A binder for this site has to satisfy two kinds of chemistry at once. Part of the target's surface is greasy, built from isoleucines, a leucine and alanines on neighbouring helices. Around it lie several arginines and lysines, and to one side is a loop rich in acidic residues. A good partner must bury nonpolar side chains in the first region while placing the right charges against the others. The target is a PIN domain-containing protein from the TACK group of archaea, and the binder is a minibinder of 63 residues. Every structure and every binding outcome described here was computed; none was measured.

Target sequence: MRRILLDSSFLLGITELSIGMEELMSIYPRAELLTTRSVIRELSQLAGRKRRAKVAIEVIRGYDVRVLEEFDGEADEDIVRAAKQLGCAVVTFDLKLKNELLREGVPVVYLRAKKKLVLEDPSKLSED

Starting binder sequence: MSVKEEVEAMVRRVREVGASLEEVKEYIKFAEKEIKKTKDPELKKLLKRYDVMFNLELIRLAQ

The two are predicted to dock like this:
């Protein structure tokens, strides 16, 4: 069973696109979905200013996303640390975070052409 | 009243009574302060768990 970390950009952005959680689950069937306490805190800070934060909680509850409580840093730093410690893939719409994760050897699901989720796995690239 | 007893009372208010948006904001501030302060790893873990719960409730109430 694969574990996938969801960052704030994914949780805020997924609801505005024609793609859905079903597309993520097609890449990783029956994945365990995770996020971090720092992502939840970031969403909380945005809640009064962005209606998408409330929709993000619907994703968290509807897909039984588990919140990792032990990460105390900034949200992007926590995603990188958690992914490396737990061996998770990450789904993100943030280009800078994606590039950092790939440099760290973490598989990333990202949005291509605003229409499609694509997996990039640096361990498979290194075999070539 | 101990920090553990205080935060458990806050949790009961959220779960059983219904806390206001302003109360939940105060609970988050309390939890964050005590997380930084405590040297007890079990209390820290508990506070972090409840901090998540309070932040999720704040998101629900804010809209």
């Amino acid at each position: 069973m694969r574990r996938i970390l969801l960052d704030s950009s994914f949780l805020l952005g997924i609801t505005e696109l024609s793609i859905g959680m079903e597309e993520l689950m097609s890449i990783y069937p029956r994945a365990e979905l995770l996020t971090t306490r720092s992502v939840i805190r970031e969403l909380s800070q945005l809640a009064g200013r962005k209606r998408r934060a409330k929709v993000a909680i619907e994703v968290i509850r509807g897909y039984d996303v588990r919140v990792l409580e032990e990460f105390d840093g900034e949200a992007d730093e926590d995603i990188v640390r958690a992914a490396k410690q737990l061996g998770c893939a990450v789904v993100t719409f943030d280009l800078k975070l994606k590039n950092e994760l790939l440099r760290e050897g973490v598989p990333v699901v990202y949005l291509r052409a605003k229409k499609k989720l694509v997996l990039e796995d640096p361990s498979k690239l290194s075999e070539d | 009243m101990s920090v553990k007893e205080e935060v458990e009372a806050m949790v009961r208010r959220v779960r059983e009574v219904g806390a206001s948006l302003e109360e939940v904001k105060e609970y988050i501030k309390f939890a964050e302060k005590e997380i930084k302060k405590t040297k007890d790893p079990e209390l820290k873990k508990l506070l972090k768990r409840y901090d998540v719960m309070f932040n999720l409730e704040l998101i629900r109430l804010a809209q």

On the target, I40, L43, A47, A53, I57 and I60 supply most of the nonpolar surface, with S44 as a polar spot among them. R37, R41, K54 and R61 are positively charged, and E69, E70 and D72 form the acidic loop. The binder met this surface mainly with its third helix. There, L56 packed against I40 and I57, and I59 sat among L43, S44, A47, A53 and I57. N55 hydrogen-bonded to S44, D51 formed a salt bridge with R37, and K48 formed one with D72. V52 packed on R37 and V67, R49 lay against E69, and E32, on the second helix, paired with R41.

The first mutant carried Q63H, at the binder's last residue. It was predicted to bind about as well as the template, which stayed unchanged. Q63 had rested on the target's K54, whereas H63 made only slight contact with A47 and K54. The terminal side chain probably contributed little, so exchanging one polar group for another cost little.

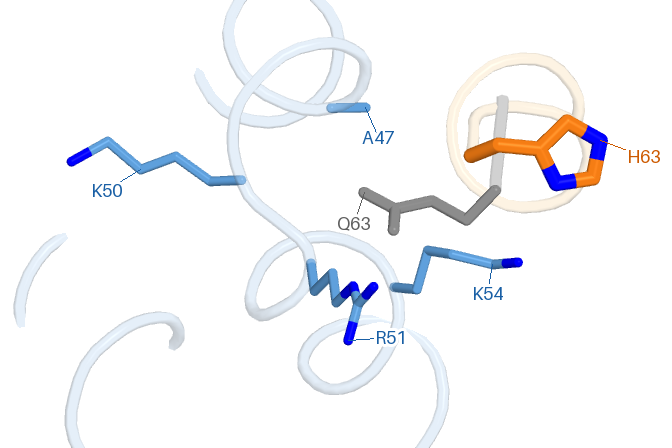
Q63H, with the old side chain in gray, the new one in orange and the target's A47, K50, R51 and K54 in blue. Here and below, any dashes link polar atoms that lie close in one sampled model; the description keeps to bonds found in a majority of the models.

The next mutant combined K48R and R49N on the third helix. It was a far poorer predicted binder, and the template was kept. K48 had bridged to D72 and packed on R37 and E69, while R49 had packed on E69. The mutant had no dependable modelled placement, so its new contacts could not be read. R49N removed a positive charge facing an acidic loop, a plausible source of harm, but the pair alone could not show which substitution mattered.

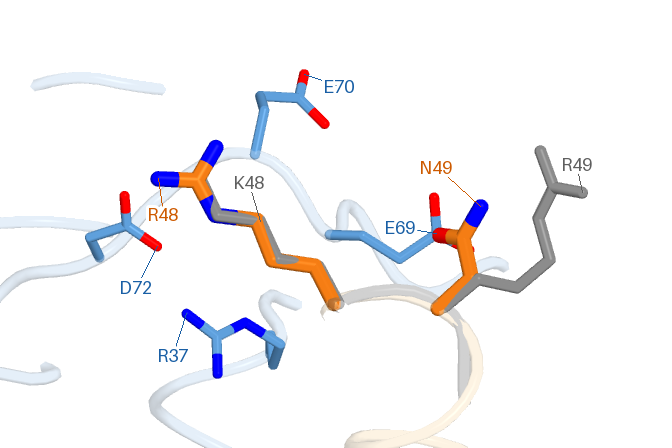
K48R and R49N, with the mutant laid onto the earlier design's pose beside the target's R37, E69, E70 and D72.

D51S came next, and it was predicted to impair binding severely, so the template did not change. D51 had formed a salt bridge with the target's R37. Serine is uncharged and cannot replace that bridge, which probably explains much of the loss; the model no longer placed the binder reliably.

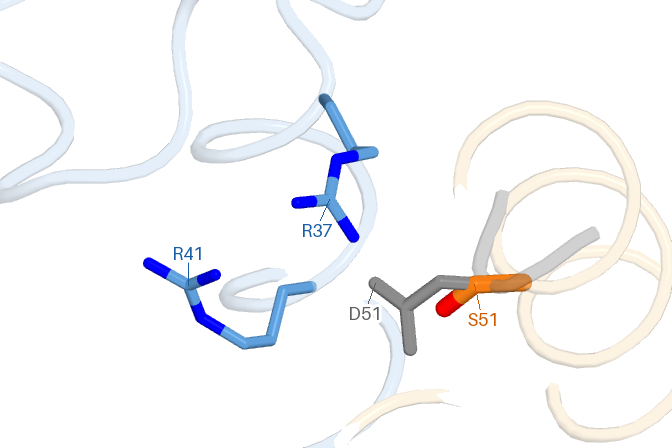
D51S, shown near the target's R37 and R41.

K48R was then tried alone. The modelled interaction became far stronger, and this mutant became the new template. R48 kept the salt bridge with D72 and the packing on R37 and E69, and added contact with E70. It did so despite lying close to R37, which has the same charge. Arginine's larger, still positive side chain probably suits the acidic loop better than lysine's. The result also clarified the earlier double mutant: with R48 in place, changing R49 to asparagine was what undid the predicted binding.

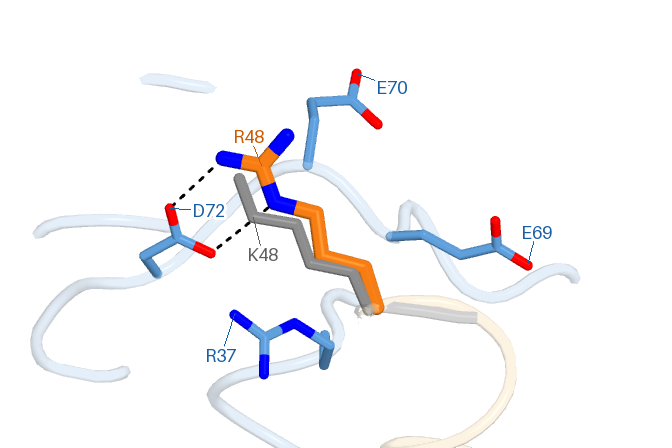
K48R, shown with the target's R37, E69, E70 and D72.

On this R48 template, N55Y was predicted to bind far more weakly, and it was not carried forward. N55 had packed on R41 and S44 and hydrogen-bonded to S44. Y55 kept the packing and reached I40 as well, but the hydrogen bond was gone. Nearby, D51 no longer packed on R37, nor L58 on S44. The bulk of tyrosine may have disturbed these neighbours, so that a gain in one contact came at the expense of others.

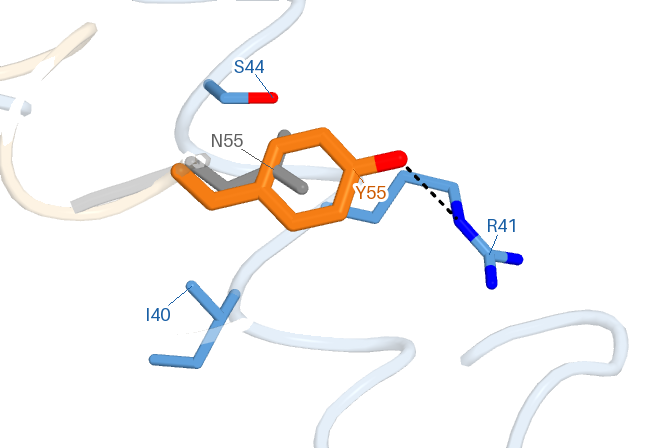
N55Y, shown against the target's I40, R41 and S44.

The following mutant paired I28Y, on the second helix, with N55K. It too was a much poorer predicted binder, and the template remained. I28 had only grazed S44, and Y28 held no lasting contact. K55 lost the asparagine's contacts with R41 and S44 and instead formed a salt bridge with the target's E58, in a binding pose that had itself shifted. A positive charge at position 55 would be expected to sit poorly beside R41, though the two substitutions cannot be separated.

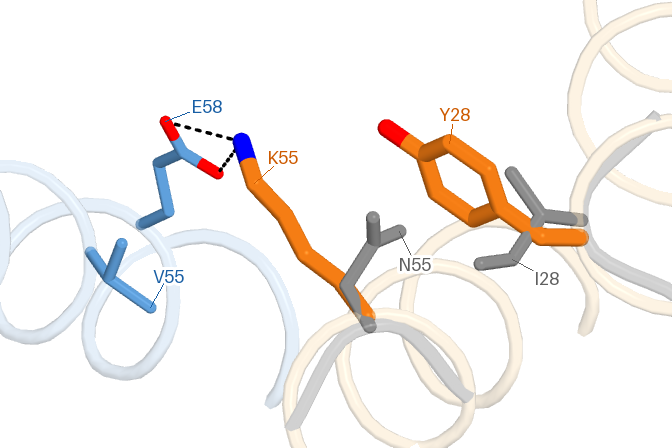
I28Y and N55K, with the old binder laid onto the new pose near the target's V55 and E58.

R48L returned to the position facing the acidic loop. The modelled interaction weakened greatly, and R48 was retained. L48 still packed on R37 and D72 but had no charge with which to hold D72, and the contacts with E69 and E70 disappeared. The binder's K44 formed a salt bridge with D72 instead, evidently not enough to compensate. The loss of positive charge here is the likeliest reason.

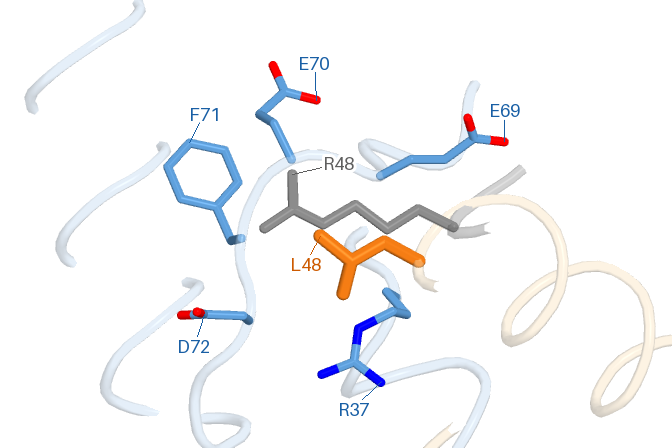
R48L, shown with the target's R37, E69, E70, F71 and D72.

Q63R brought a positive charge to the binder's end. Predicted binding was essentially unchanged, and the template stood. Q63 had lightly touched A47, R51 and K54; R63 touched only A47. With so little contact before or after, the position again seemed to matter little.

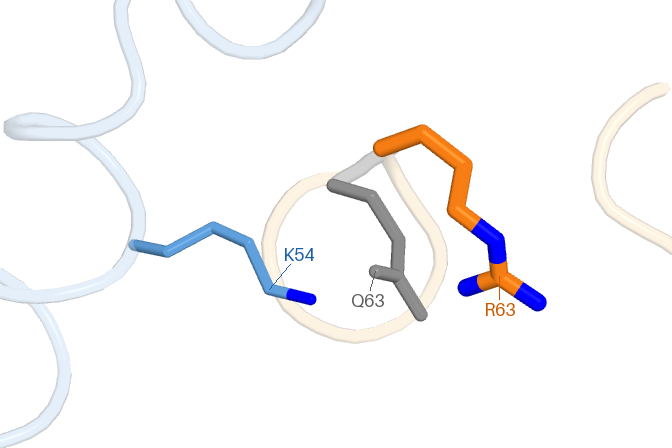
Q63R, shown near the target's K54.

L56D placed an acid in the nonpolar part of the interface. It was predicted to impair binding drastically and was dropped. L56 had packed on I40, and the mutant had no trustworthy pose. A charged side chain is poorly suited to a greasy surface, which probably accounts for the result.

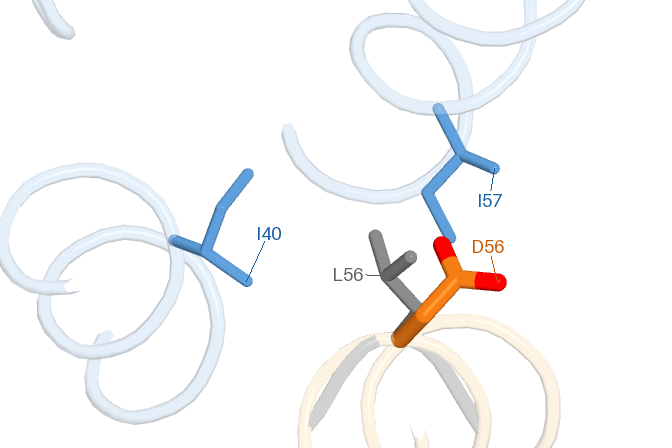
L56D, with the mutant laid onto the earlier design's pose beside the target's I40 and I57.

The next mutant joined K45H to I59V, both on the third helix. It was predicted to bind far more weakly than the template, which was kept. Position 45 merely brushed E69 before and after. I59 had packed on L43, S44, A47, A53 and I57; V59 lost L43 and A53 while gaining K54. Valine's shorter side chain probably filled the pocket less well, although K45H cannot be excluded as a contributor.

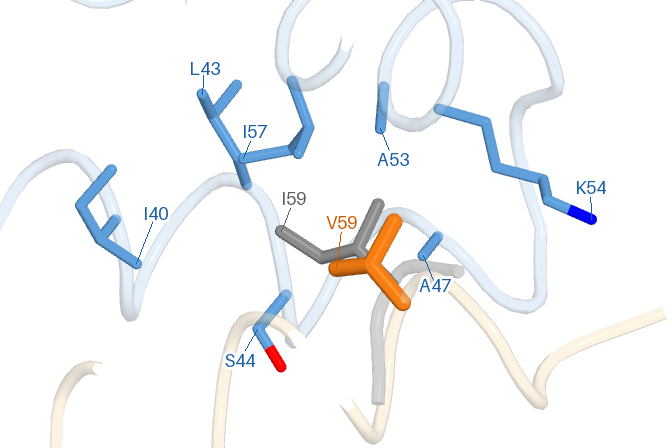
I59V, shown among the target's I40, L43, S44, A47, A53, K54 and I57.

L56R was combined with Q63T. The pair was a far poorer predicted binder, and the template was unaltered. L56 had packed on I40, while Q63 had made only light contacts; the mutant could not be placed with confidence. A positive charge at 56, near nonpolar I40 and the target's own R61, is the more probable culprit, but the pair does not prove it.

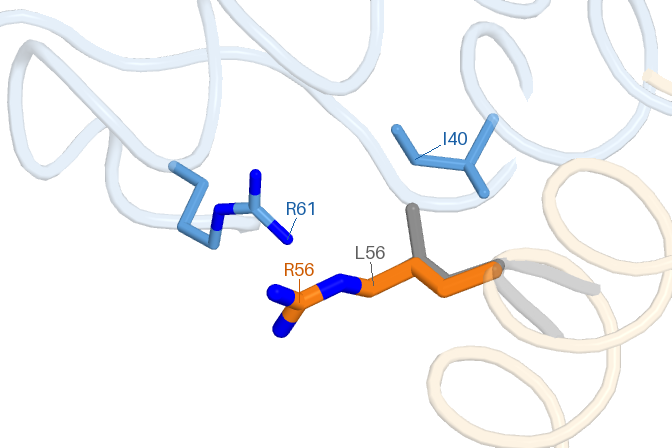
L56R, with the mutant laid onto the earlier design's pose beside the target's I40 and R61.

N55Q and I59L made two conservative exchanges together. Predicted binding was plainly worse, though not disastrously so, and the template was kept. Q55 preserved the hydrogen bond to S44 and the packing on R41, and even added I40. L59 held L43, S44, A53 and I57 but lost A47. Leucine's different shape may fit this pocket less well than isoleucine's, but the contacts offer only a partial explanation.

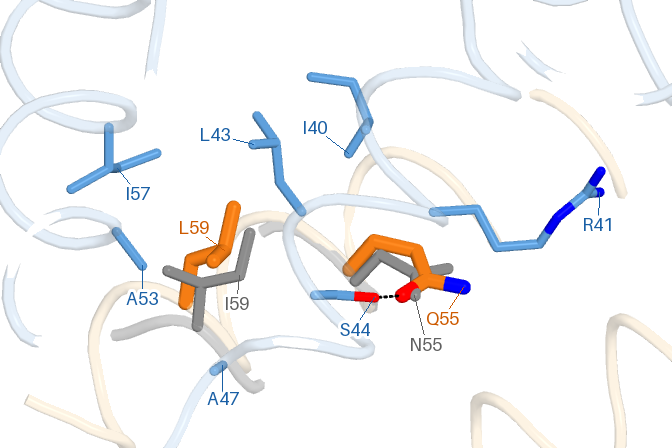
N55Q and I59L, shown with the target's I40, R41, L43, S44, A47, A53 and I57.

E32G and R48N removed a charge from each of two helices. The mutant was predicted to bind far more weakly, so neither was adopted. E32 had formed salt bridges with R37 and R41, and G32 touched nothing steadily. N48 hydrogen-bonded to R37 and packed on R37 and E69, but lost the bridge to D72 and the contact with E70. L58 also stopped packing on S44. Losing charge pairs on both sides is a reasonable explanation, with the shares unknown.

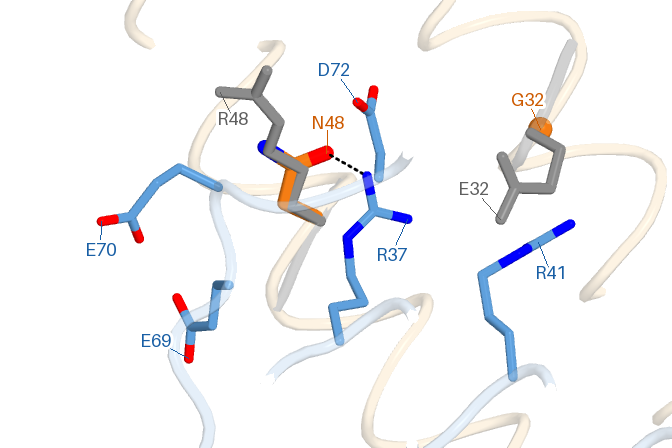
E32G and R48N, shown with the target's R37, R41, E69, E70 and D72.

R48K was then paired with V52M. The modelled interaction was again much weaker, and the template stayed. R48 had served the acidic loop and V52 had packed on R37 and V67, but the mutant gave no pose firm enough to interpret. R48K merely restored the original lysine, with which the starting design had kept a clear pose. The larger methionine at 52 therefore probably added harm of its own.

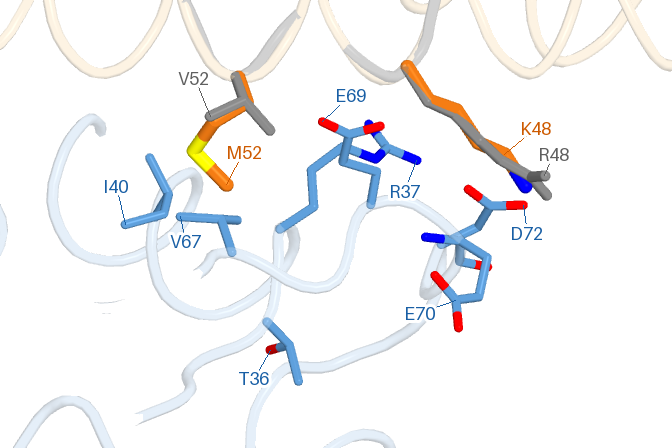
R48K and V52M, with the mutant laid onto the earlier design's pose beside the target's T36, R37, I40, V67, E69, E70 and D72.

L56F and L58N changed two leucines on the third helix. Together they were predicted to improve binding clearly, and the mutant became the new template. L56 had packed on I40 alone; F56 packed on I40, I57, I60 and R61. L58 had packed on S44, whereas N58 hydrogen-bonded to both its side chain and its backbone. R48 also gained a hydrogen bond to the backbone of E70, I59 reached K54, and the backbone of A62 hydrogen-bonded to K54. A larger aromatic group over nonpolar residues and a polar group beside a serine both make chemical sense, but the credit cannot be divided.

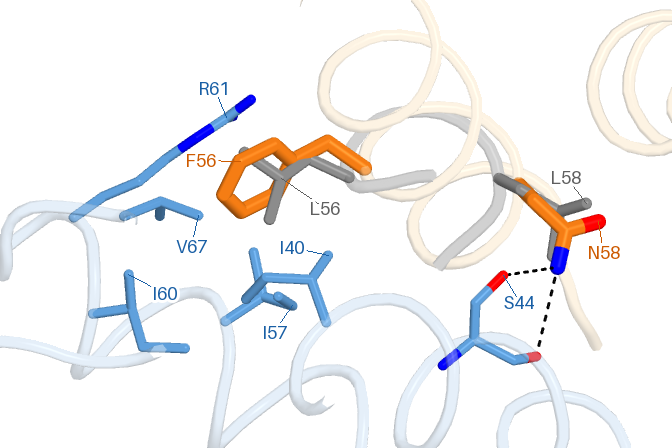
L56F and L58N, shown with the target's I40, S44, I57, I60, R61 and V67.

D51Q was tested on this improved template. It was a far poorer predicted binder and was not kept. D51 had packed on R37 and formed a salt bridge with it; Q51 left the model without a reliable pose. Glutamine is polar but neutral, so the missing negative charge is again the likely cause, as it was with serine.

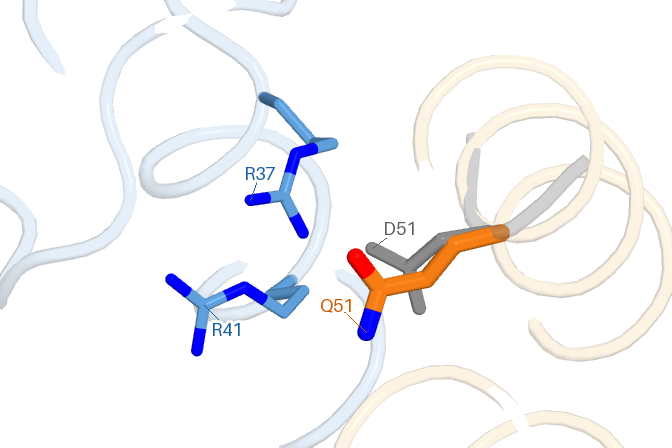
D51Q, with the mutant laid onto the earlier design's pose beside the target's R37 and R41.

R48H was joined by Q63F. Predicted binding fell sharply, and the template held. R48 had bridged to D72, hydrogen-bonded to the backbone of E70 and packed on R37, E69 and E70, while Q63 had no steady contact. The mutant's pose was too uncertain to reveal new contacts. Histidine is smaller than arginine and usually less charged, a likely weakness here, though Q63F may also have contributed.

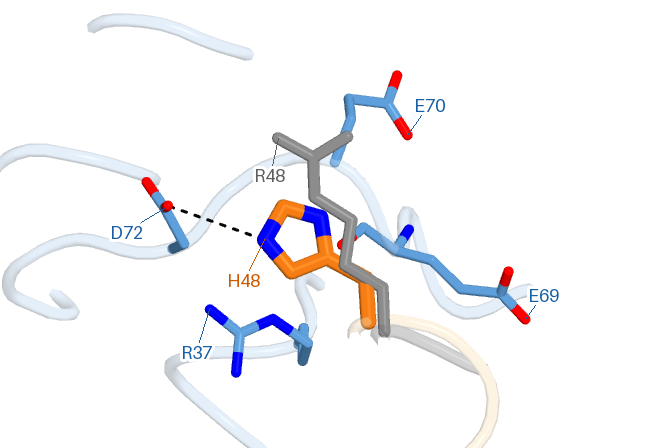
R48H, shown with the target's R37, E69, E70 and D72.

The last mutant combined N55Q with F56E. It was predicted to bind far more weakly, and the template was left as it was. Q55 kept its packing on R41 and S44 and its hydrogen bond to S44. E56, however, packed only on I57, losing I40, I60 and R61. Elsewhere, E32 no longer packed on R41, nor I59 on A53. Since Q55 retained its contacts, the acid on the nonpolar surface is the likelier cause.

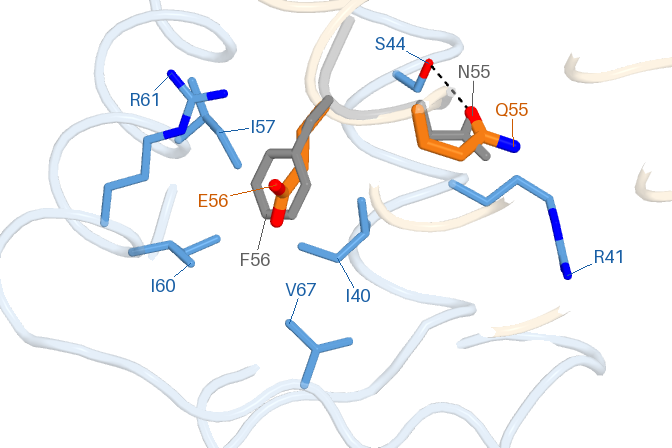
N55Q and F56E, shown with the target's I40, R41, S44, I57, I60, R61 and V67.

The best design was therefore the template carrying K48R, L56F and L58N, predicted to bind far more tightly than the starting design.

Final binder sequence: MSVKEEVEAMVRRVREVGASLEEVKEYIKFAEKEIKKTKDPELKKLLRRYDVMFNFENIRLAQ

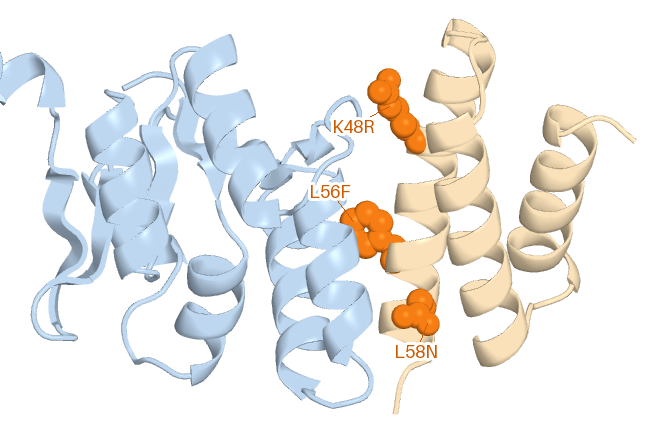
The whole final complex, with the target in pale blue, the binder in pale orange and the side chains that differ from the start as orange spheres.

The predictions favor a binder that matches each part of this surface with its own chemistry. Position 48 wants arginine against E69, E70 and D72: lysine served less well, and leucine failed when tried alone. R49 is best kept, since asparagine there was costly beside R48. Position 51 wants aspartate opposite R37, because neither neutral polar replacement was tolerated. Position 56 wants a nonpolar side chain, with phenylalanine favored alongside N58; acids there, and probably arginine, should be avoided. Isoleucine at 59 is the safest choice for the pocket around L43, A47, A53 and I57, although both of its replacements were tried only in pairs. Asparagine at 55 suits S44 and R41, and tyrosine there did not. Valine at 52 and glutamate at 32 seem worth keeping, on less certain evidence. Position 63 accepts histidine or arginine with little effect, so it offers freedom but little expected gain.